Mutations in a minibinder against a RelE/ParE family toxin

The target is a type II toxin-antitoxin system RelE/ParE family toxin from the Parcubacteria group.

Target sequence: MYTIKIHQAVKKTLLKYPIQVRRDFEKVVEAFRQNPFTPYIKIKKLEKPLIGYRYKMHPYRIAYTVNTETKTVYIYDFFHRGRGYR

Starting binder sequence: SEEEEDEELRERANRFKDAMFEIVKDEAKAAGLSEEEIKEAFARLEKEFGEFMPELIEQMRKDDEDD

Modelled complex:
């Protein structure tokens, strides 16, 4: 099983959204504990200089890294797609 | 506005920077590096981010537009 680390800023951001967003995020975290690469259709590998992956939790995206040697997922960003896009 | 979008992208870039420091810290501890070696690695990483920040922000902008 994977250990999940979550950046404090992500935790703070989740408190600003309706409770259902947090529930959905927690389902993704549980899925990542078992396999951070599934479902494949929702995941895209980020391009340099970014690292890791993003998961599509529409309309949000979760950015994270995976270390398969230490079995650690580090969730470092959570944002609304297009929210900062003006 | 572009100013608001730019500010949000800089905040996201700073979170990415924090993530890279955490990753480097975890890897250094797993490799048994000393506190001084970790401090040196952080100094190098900080300098690299100072040089790459505009490219990082542009890549975030491109990724945000991608489906």
């Amino acid at each position: 099983m994977y250990t999940i680390k979550i950046h404090q800023a992500v935790k703070k951001t989740l408190l600003k959204y309706p409770i259902q967003v947090r529930r959905d995020f927690e389902k993704v975290v549980e899925a990542f504990r078992q396999n951070p690469f599934t479902p494949y259709i929702k995941i895209k590998k980020l391009e340099k200089p970014l690292i890791g992956y993003r998961y599509k939790m529409h309309p949000y995206r979760i950015a994270y890294t995976v270390n398969t040697e230490t079995k650690t997922v580090y969730i470092y960003d959570f944002f609304h797609r297009g929210r900062g896009y003006r | 506005s572009e100013e608001e979008e730019d500010e949000e992208l800089r905040e996201r870039a700073n979170r990415f920077k924090d993530a890279m420091f955490e990753i480097v810290k975890d890897e250094a501890k797993a490799a048994g590096l000393s506190e001084e070696e970790i401090k040196e690695a952080f100094a190098r990483l900080e300098k690299e981010f100072g040089e790459f920040m505009p490219e990082l922000i542009e890549q975030m902008r491109k990724d945000d537009e991608d489906d």

All structures and binding effects described here are predicted by computation, not measured.

Trial 1. I23M, in the binder's first helix, is strongly favored by the calculation. Ile23 packs on target Thr65, whereas Met23 lies against Asn67 and Tyr74 on the target's strands. Binder Met20 shifts from target Ile51 to Thr65, and binder Arg15 gains a hydrogen bond to the backbone of target Tyr76. The longer, unbranched side chain probably fits this surface better. This design becomes the parent.

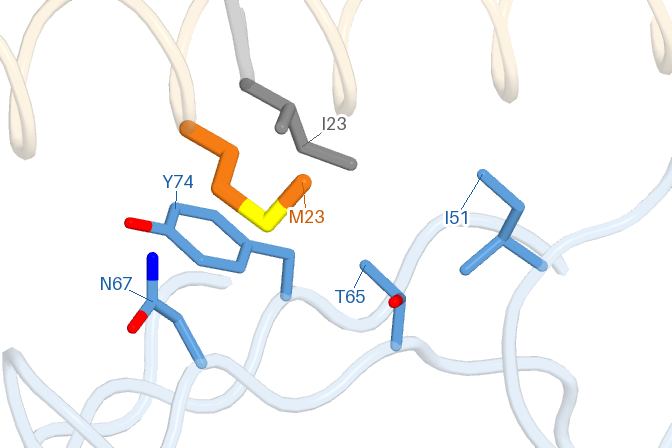
I23M with target Ile51, Thr65, Asn67 and Tyr74; in the close-ups, old side chains are gray, new ones orange and target residues blue. Throughout, dashed lines are the polar contacts of just the one model drawn; a bond that most other predictions lack is treated as absent in the text.

Trial 2. A19S, in the first helix, leaves the modelled interface about as good as the parent's. Ala19 rests on target Tyr76, while Ser19 only grazes Tyr74 and Tyr76. The added hydroxyl finds no hydrogen-bond partner on the target, and the parent is retained.

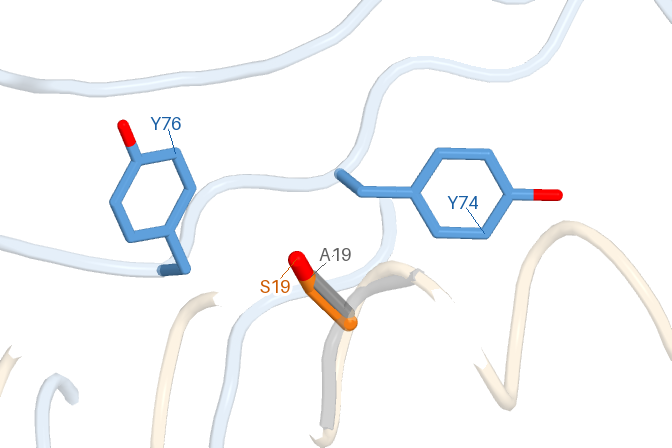
A19S beside target Tyr74 and Tyr76.

Trial 3. With E5Y and A31R in the first helix and E55A in the second, the modelled interface improves. Positions 5 and 31 previously had no lasting target contact. Now Tyr5 packs on target Arg83, and Arg31 forms a salt bridge with target Glu69, while Ala55 gives up most of the contact with target Pro49. Binder Glu2 and Glu8 also pair with target Arg83 and Arg86, respectively. Extending the interface at both ends of the first helix may explain the gain, though no mutation is tested alone. All three are carried forward.

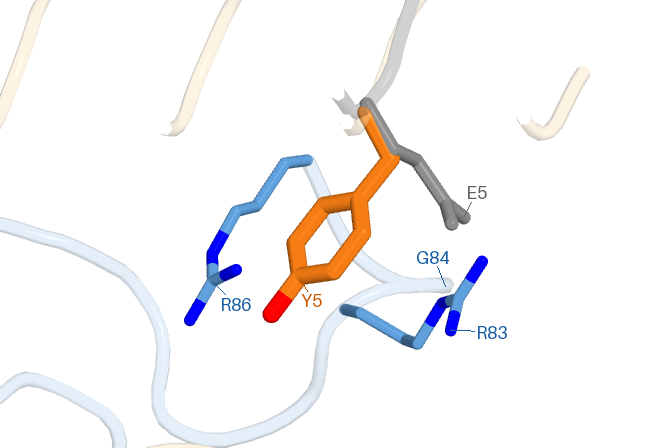
E5Y with target Arg83, Gly84 and Arg86.

Trial 4. The calculation strongly disfavors E22F, in the first helix. Glu22 packs on target Lys5 and Tyr74 and forms a salt bridge with the lysine. Phe22 keeps the packing and adds target Thr72, but cannot pair with a charge. Binder Met23 also leaves target Asn67, and binder Arg15 loses its backbone hydrogen bond to the target. Extra nonpolar contact apparently cannot make up for these losses, and the mutation is dropped.

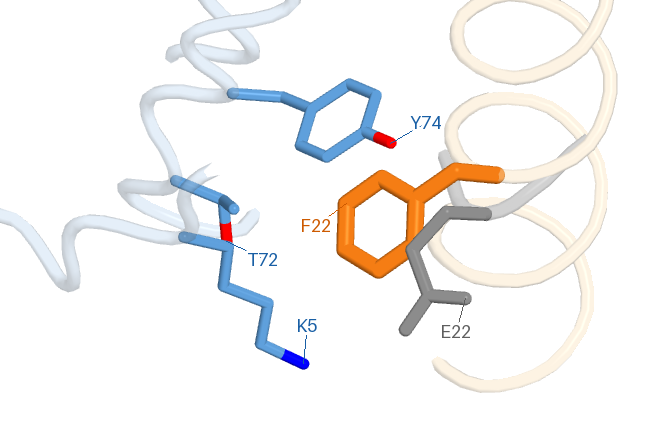
E22F with target Lys5, Thr72 and Tyr74.

Trial 5. The modelled interface deteriorates when F16Y and K29R, in the first helix, are combined with M60Q in the second. Tyr16 keeps the phenylalanine's packing on target Leu50 and Tyr76 and trades packing on Ile51 for a hydrogen bond to its backbone. Position 29 has no stable target contact as either residue. Gln60 abandons the methionine's contact with target Leu50 for a hydrogen bond to Arg54 and packing on Phe79. Reduced nonpolar cover of Leu50 is a possible cause, but the trial does not isolate it. The parent stays.

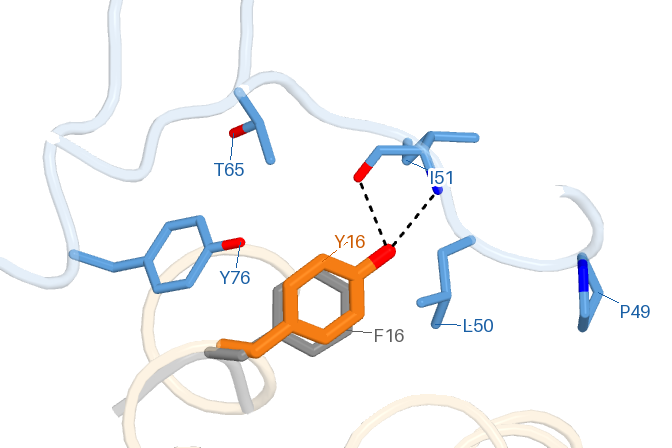
F16Y with target Pro49, Leu50, Ile51, Thr65 and Tyr76.

Trial 6. R15I in the first helix, together with D63F and D64N in the second, is disfavored. Ile15 still packs on target His7 and Ala9, but lacks the arginine's salt bridge to Asp77 and hydrogen bond to the Tyr76 backbone. Phe63 exchanges salt bridges with target Lys44 and Arg54 for broad packing that includes Leu46, Leu50 and Phe79. Asn64 loses the pairing with target Arg86 and hydrogen-bonds to the Gly82 backbone. The combined loss of charge pairs may outweigh the new contacts, and none of the mutations is kept.

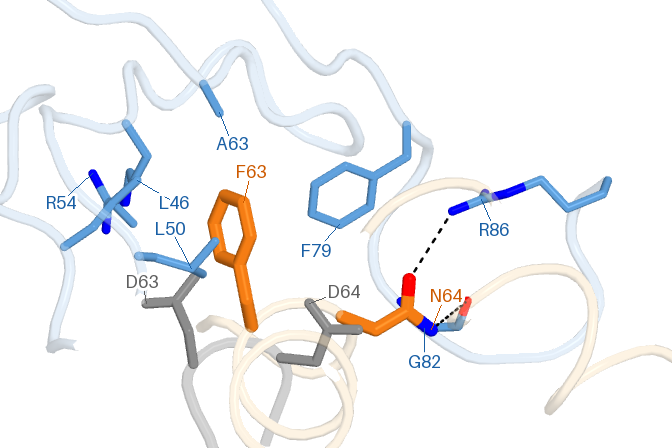
D63F and D64N with target Leu46, Leu50, Arg54, Ala63, Phe79, Gly82 and Arg86.

Trial 7. D64L, near the end of the second helix, makes no appreciable difference to the calculation. The aspartate's salt bridge with target Arg86 gives way to leucine packing on Phe79, Gly82 and Arg83. Nonpolar contact seems able to stand in for this charge pair, and the parent is unchanged.

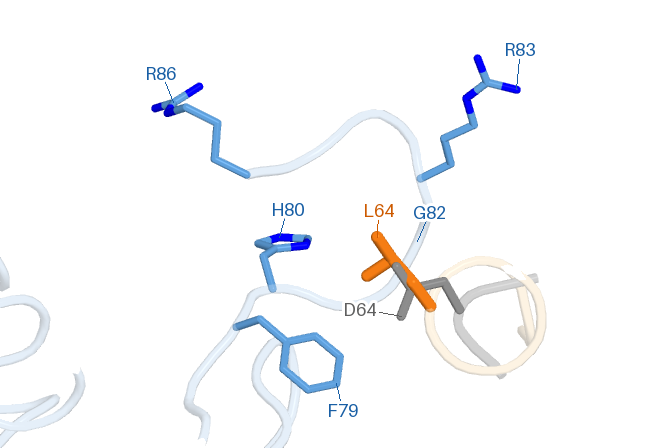
D64L with target Phe79, His80, Gly82, Arg83 and Arg86.

Trial 8. A30K, late in the first helix, is neither favored nor disfavored. Ala30 scarcely reaches Thr70 in a target loop. Lys30 packs on it but forms no salt bridge with the neighboring Glu69, and binder Glu27 loses its packing on target Asn67. The mutation is not adopted.

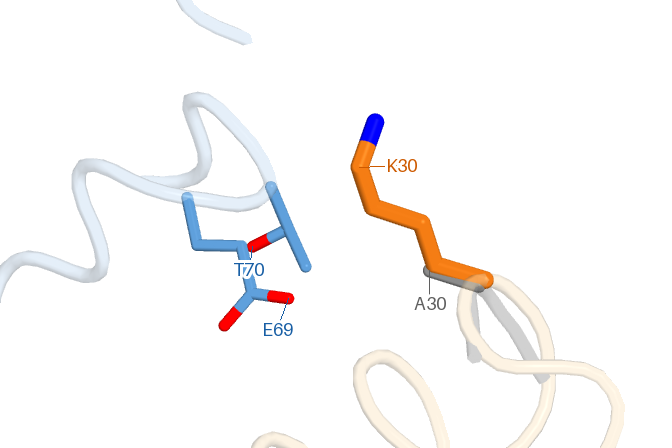
A30K near target Glu69 and Thr70.

Trial 9. The calculation favors F16Y and E27V in the first helix, made with D64E in the second. Tyr16 again hydrogen-bonds to the backbone of target Ile51 while packing on Leu50 and Tyr76. Val27 has little target contact, giving up the glutamate's hydrogen bond to Asn67 but also removing a negative charge close to Glu69. Glu64 preserves the salt bridge with target Arg86. The tyrosine's new bond and the relief of repulsion are both plausible contributors. This design becomes the parent.

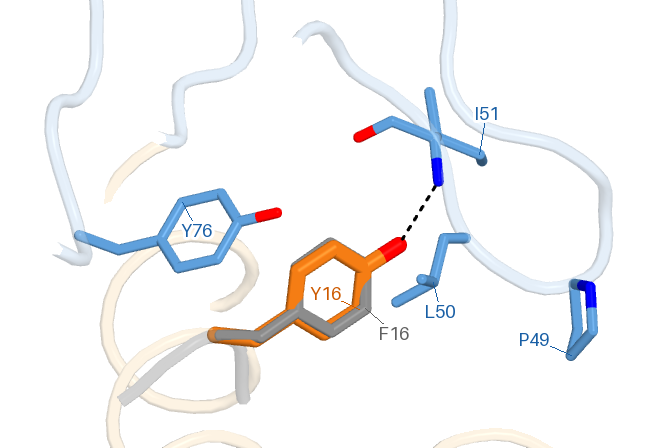
F16Y with target Pro49, Leu50, Ile51 and Tyr76.

Trial 10. Reversing the second-helix mutation with E64D leaves the modelled interface essentially level. Both acids form a salt bridge with target Arg86, despite their different lengths. The gain in trial 9 therefore probably comes from position 16, position 27 or both. The parent keeps Glu64.

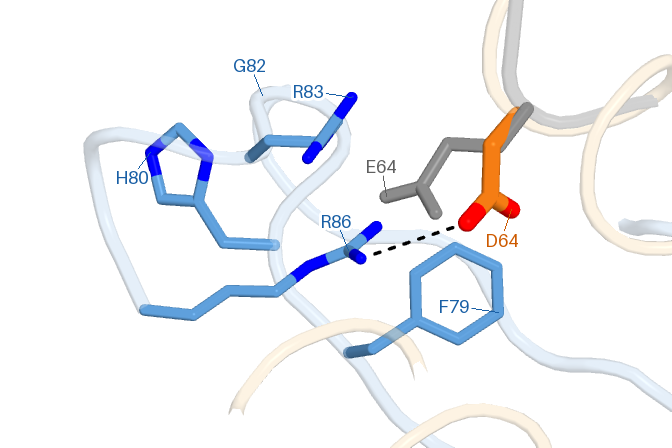
E64D with target Phe79, His80, Gly82, Arg83 and Arg86.

Trial 11. With M60Q alone, the modelled interface deteriorates sharply. Met60, in the second helix, packs on target Leu50, whereas Gln60 makes no persistent target contact. Binder Leu56 also loses its packing on target Pro49. A polar amide appears to be a poor substitute for methionine against this hydrophobic loop, which may also explain trial 5. Met60 is retained.

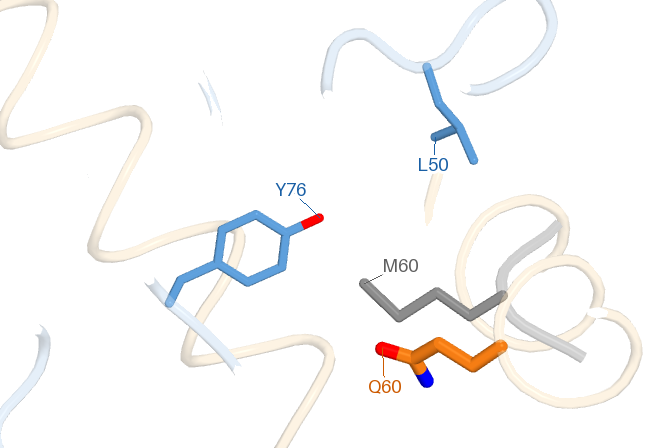
M60Q with target Leu50 and Tyr76.

Trial 12. R12Y, R15M and R31Y, all in the first helix, are jointly disfavored. Tyr12 packs on target Arg83 instead of Asp77 and Phe79. Met15 still packs on target His7 and Ala9 but loses the hydrogen bond to the Tyr76 backbone. Tyr31 makes a hydrogen bond to target Glu69 in place of a salt bridge. With both Arg12 and Arg15 gone, target Asp77 has no salt bridge from the binder, a likely cost that cannot be separated from the others. The parent stands.

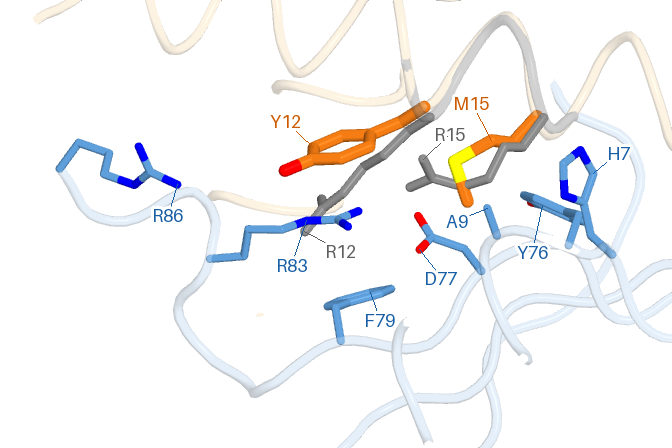
R15M and R12Y with target His7, Ala9, Tyr76, Asp77, Phe79, Arg83 and Arg86.

Trial 13. The calculation is indifferent to E8D and R15Y in the first helix combined with L56V in the second. Asp8 maintains the salt bridge with target Arg86. Tyr15 packs on target His7 and Ala9 without the arginine's bonds to Tyr76 and Asp77, and the shorter Val56 touches target Pro49 but no longer Leu50. Arg15 is thus replaceable in this setting, perhaps because binder Arg12 still pairs with Asp77. These mutations are not carried forward.

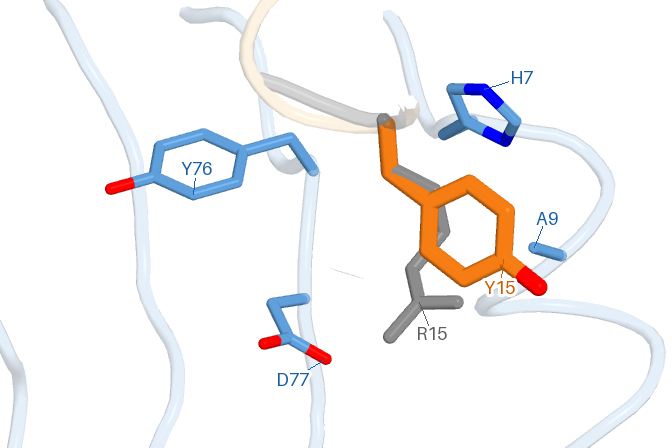
R15Y with target His7, Ala9, Tyr76 and Asp77.

Trial 14. A19S, made on the current parent, has no clear effect on the modelled interface. As in trial 2, the alanine's packing on target Tyr76 becomes a faint serine contact with Tyr74 and Tyr76. Either small residue seems acceptable beside these rings, and Ala19 remains.

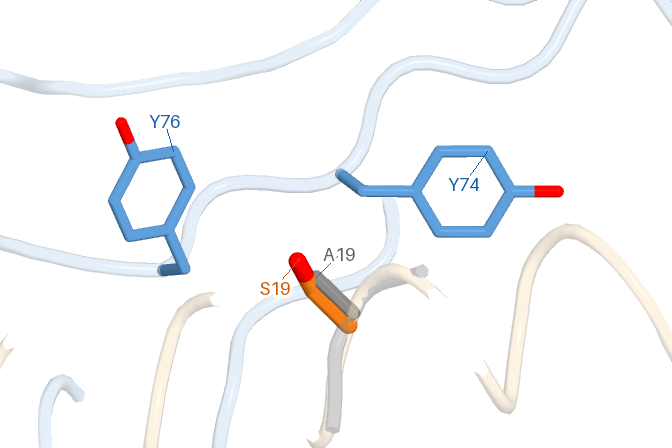
A19S next to target Tyr74 and Tyr76.

Trial 15. Y16M in the first helix, with A55I and M60F in the second, comes out about even with the parent. Met16 loses the hydrogen bond to the backbone of target Ile51 but packs on Leu50, Ile51 and Tyr76. Ile55 restores packing on target Pro49, and Phe60 covers Leu50 as methionine does. This patch appears to accept several hydrophobic shapes, although gains and losses could be cancelling. The parent is kept.

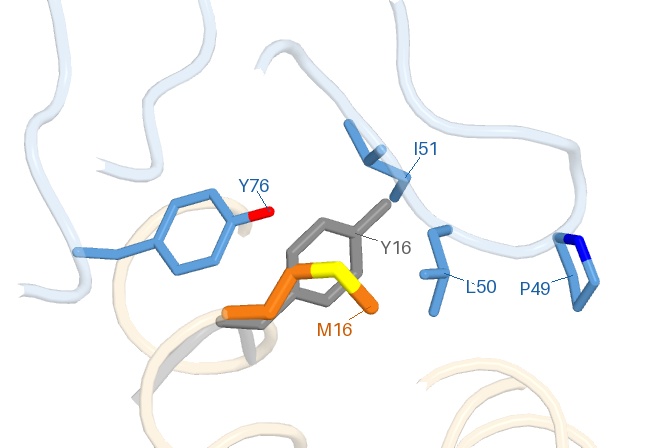
Y16M with target Pro49, Leu50, Ile51 and Tyr76.

Trial 16. For P54D, in the second helix, the calculation shows no real change. Neither proline nor aspartate makes a sustained target contact, so the added charge probably has little to act on. The parent keeps Pro54.

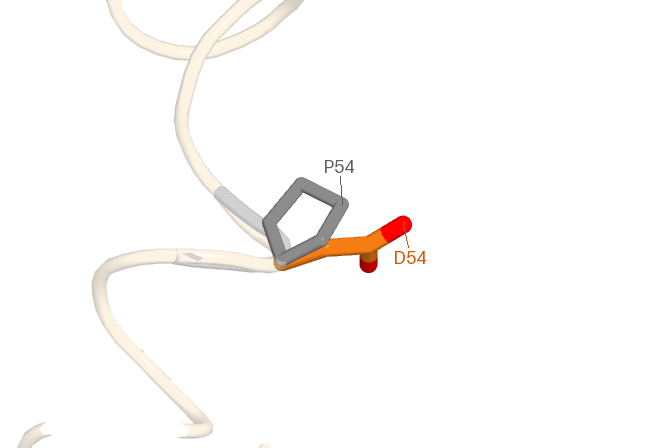
P54D, with no target residue close enough to be drawn.

Trial 17. Y5W, D18E and M23L, all in the first helix, are strongly disfavored as a set. Trp5 packs on target Arg83 as tyrosine does. Glu18 keeps the hydrogen bond to target His7 but no longer packs on it. Leu23 contacts target Asn67 but, like the original isoleucine, misses Tyr74. Binder Arg12 also loses its salt bridge with target Asp77. Trial 1 makes the loss of methionine a likely contributor, though it is not isolated here. The set is discarded.

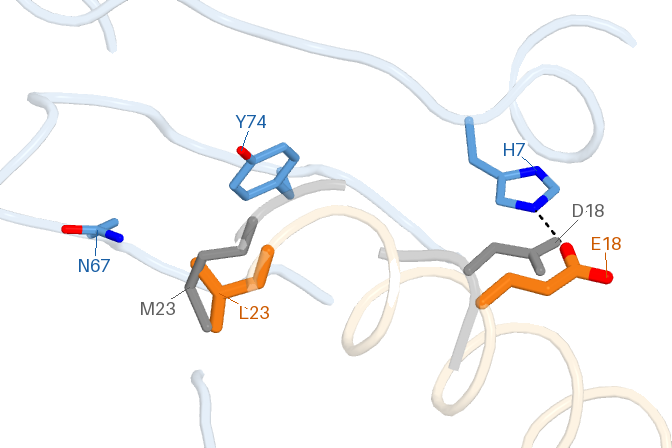
M23L and D18E with target His7, Asn67 and Tyr74.

Trial 18. Q59M and E64W in the second helix, with D67E in the terminal loop, make the modelled interface deteriorate greatly. Met59 keeps the glutamine's packing on target Pro49 and Leu50 but loses Glu47 and Lys48. Trp64 trades the salt bridge with target Arg86 for packing on Phe79, Gly82 and Arg86 and hydrogen bonds to the nearby backbone. Glu67 loses the salt bridge with target Arg61. Binder Leu56 and Met60 also lose their packing on target Pro49 and Leu50, respectively. A weakened hold on this loop may matter, as in trial 11, but the responsible mutation is unclear. The parent is retained.

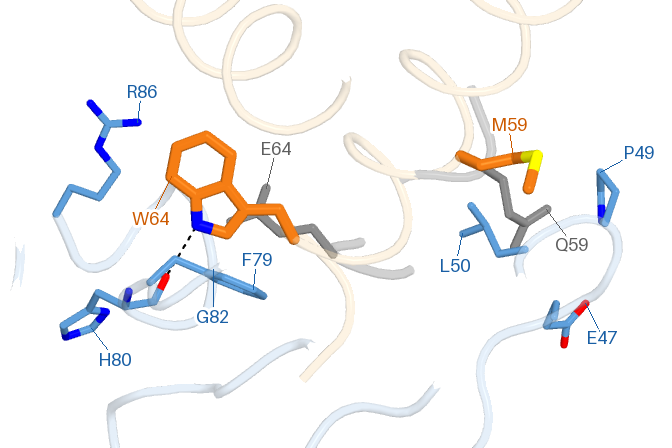
E64W and Q59M with target Glu47, Pro49, Leu50, Phe79, His80, Gly82 and Arg86.

The best design overall is that of trial 9, carrying E5Y, F16Y, I23M, E27V, A31R, E55A and D64E. The calculation strongly favors it over the starting binder and models its interface with confidence.

Final binder sequence: SEEEYDEELRERANRYKDAMFEMVKDVAKARGLSEEEIKEAFARLEKEFGEFMPALIEQMRKDEEDD

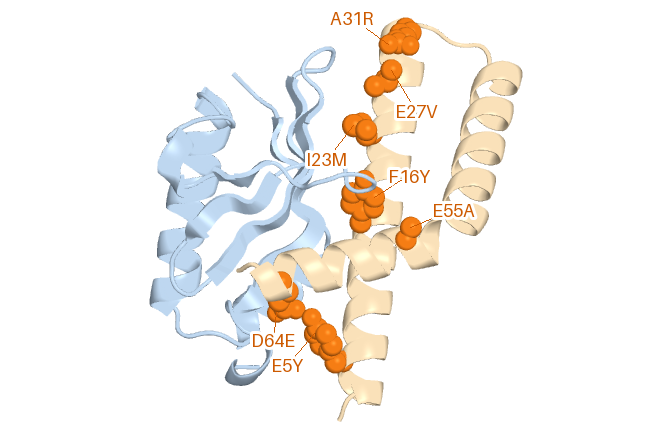
The final complex, with the target pale blue, the binder pale orange and side chains that differ from the start shown as orange spheres.

Against this target, the predictions favor a first helix that lies along the strands and a second that covers the Pro49–Leu50 loop. Single mutations give the clearest preferences: methionine at binder position 23 to reach target Asn67 and Tyr74, glutamate at 22 to pair with target Lys5, and a hydrophobic residue at 60 on target Leu50. Binder position 16 suits a large, mostly nonpolar side chain, with tyrosine able to bond to the backbone of target Ile51. Position 19 accepts alanine or serine.

Combined mutations suggest, less firmly, keeping a binder arginine paired with target Asp77, placing Tyr5 against target Arg83, and facing target Glu69 with Arg31 and an uncharged residue at 27. Binder acids at 8, 63 and 67 complement the target's arginines, while position 64 tolerates either an acid or leucine. The predictions argue against phenylalanine at 22, glutamine at 60, the branched isoleucine and probably leucine at 23, and giving up several salt bridges at once for added packing.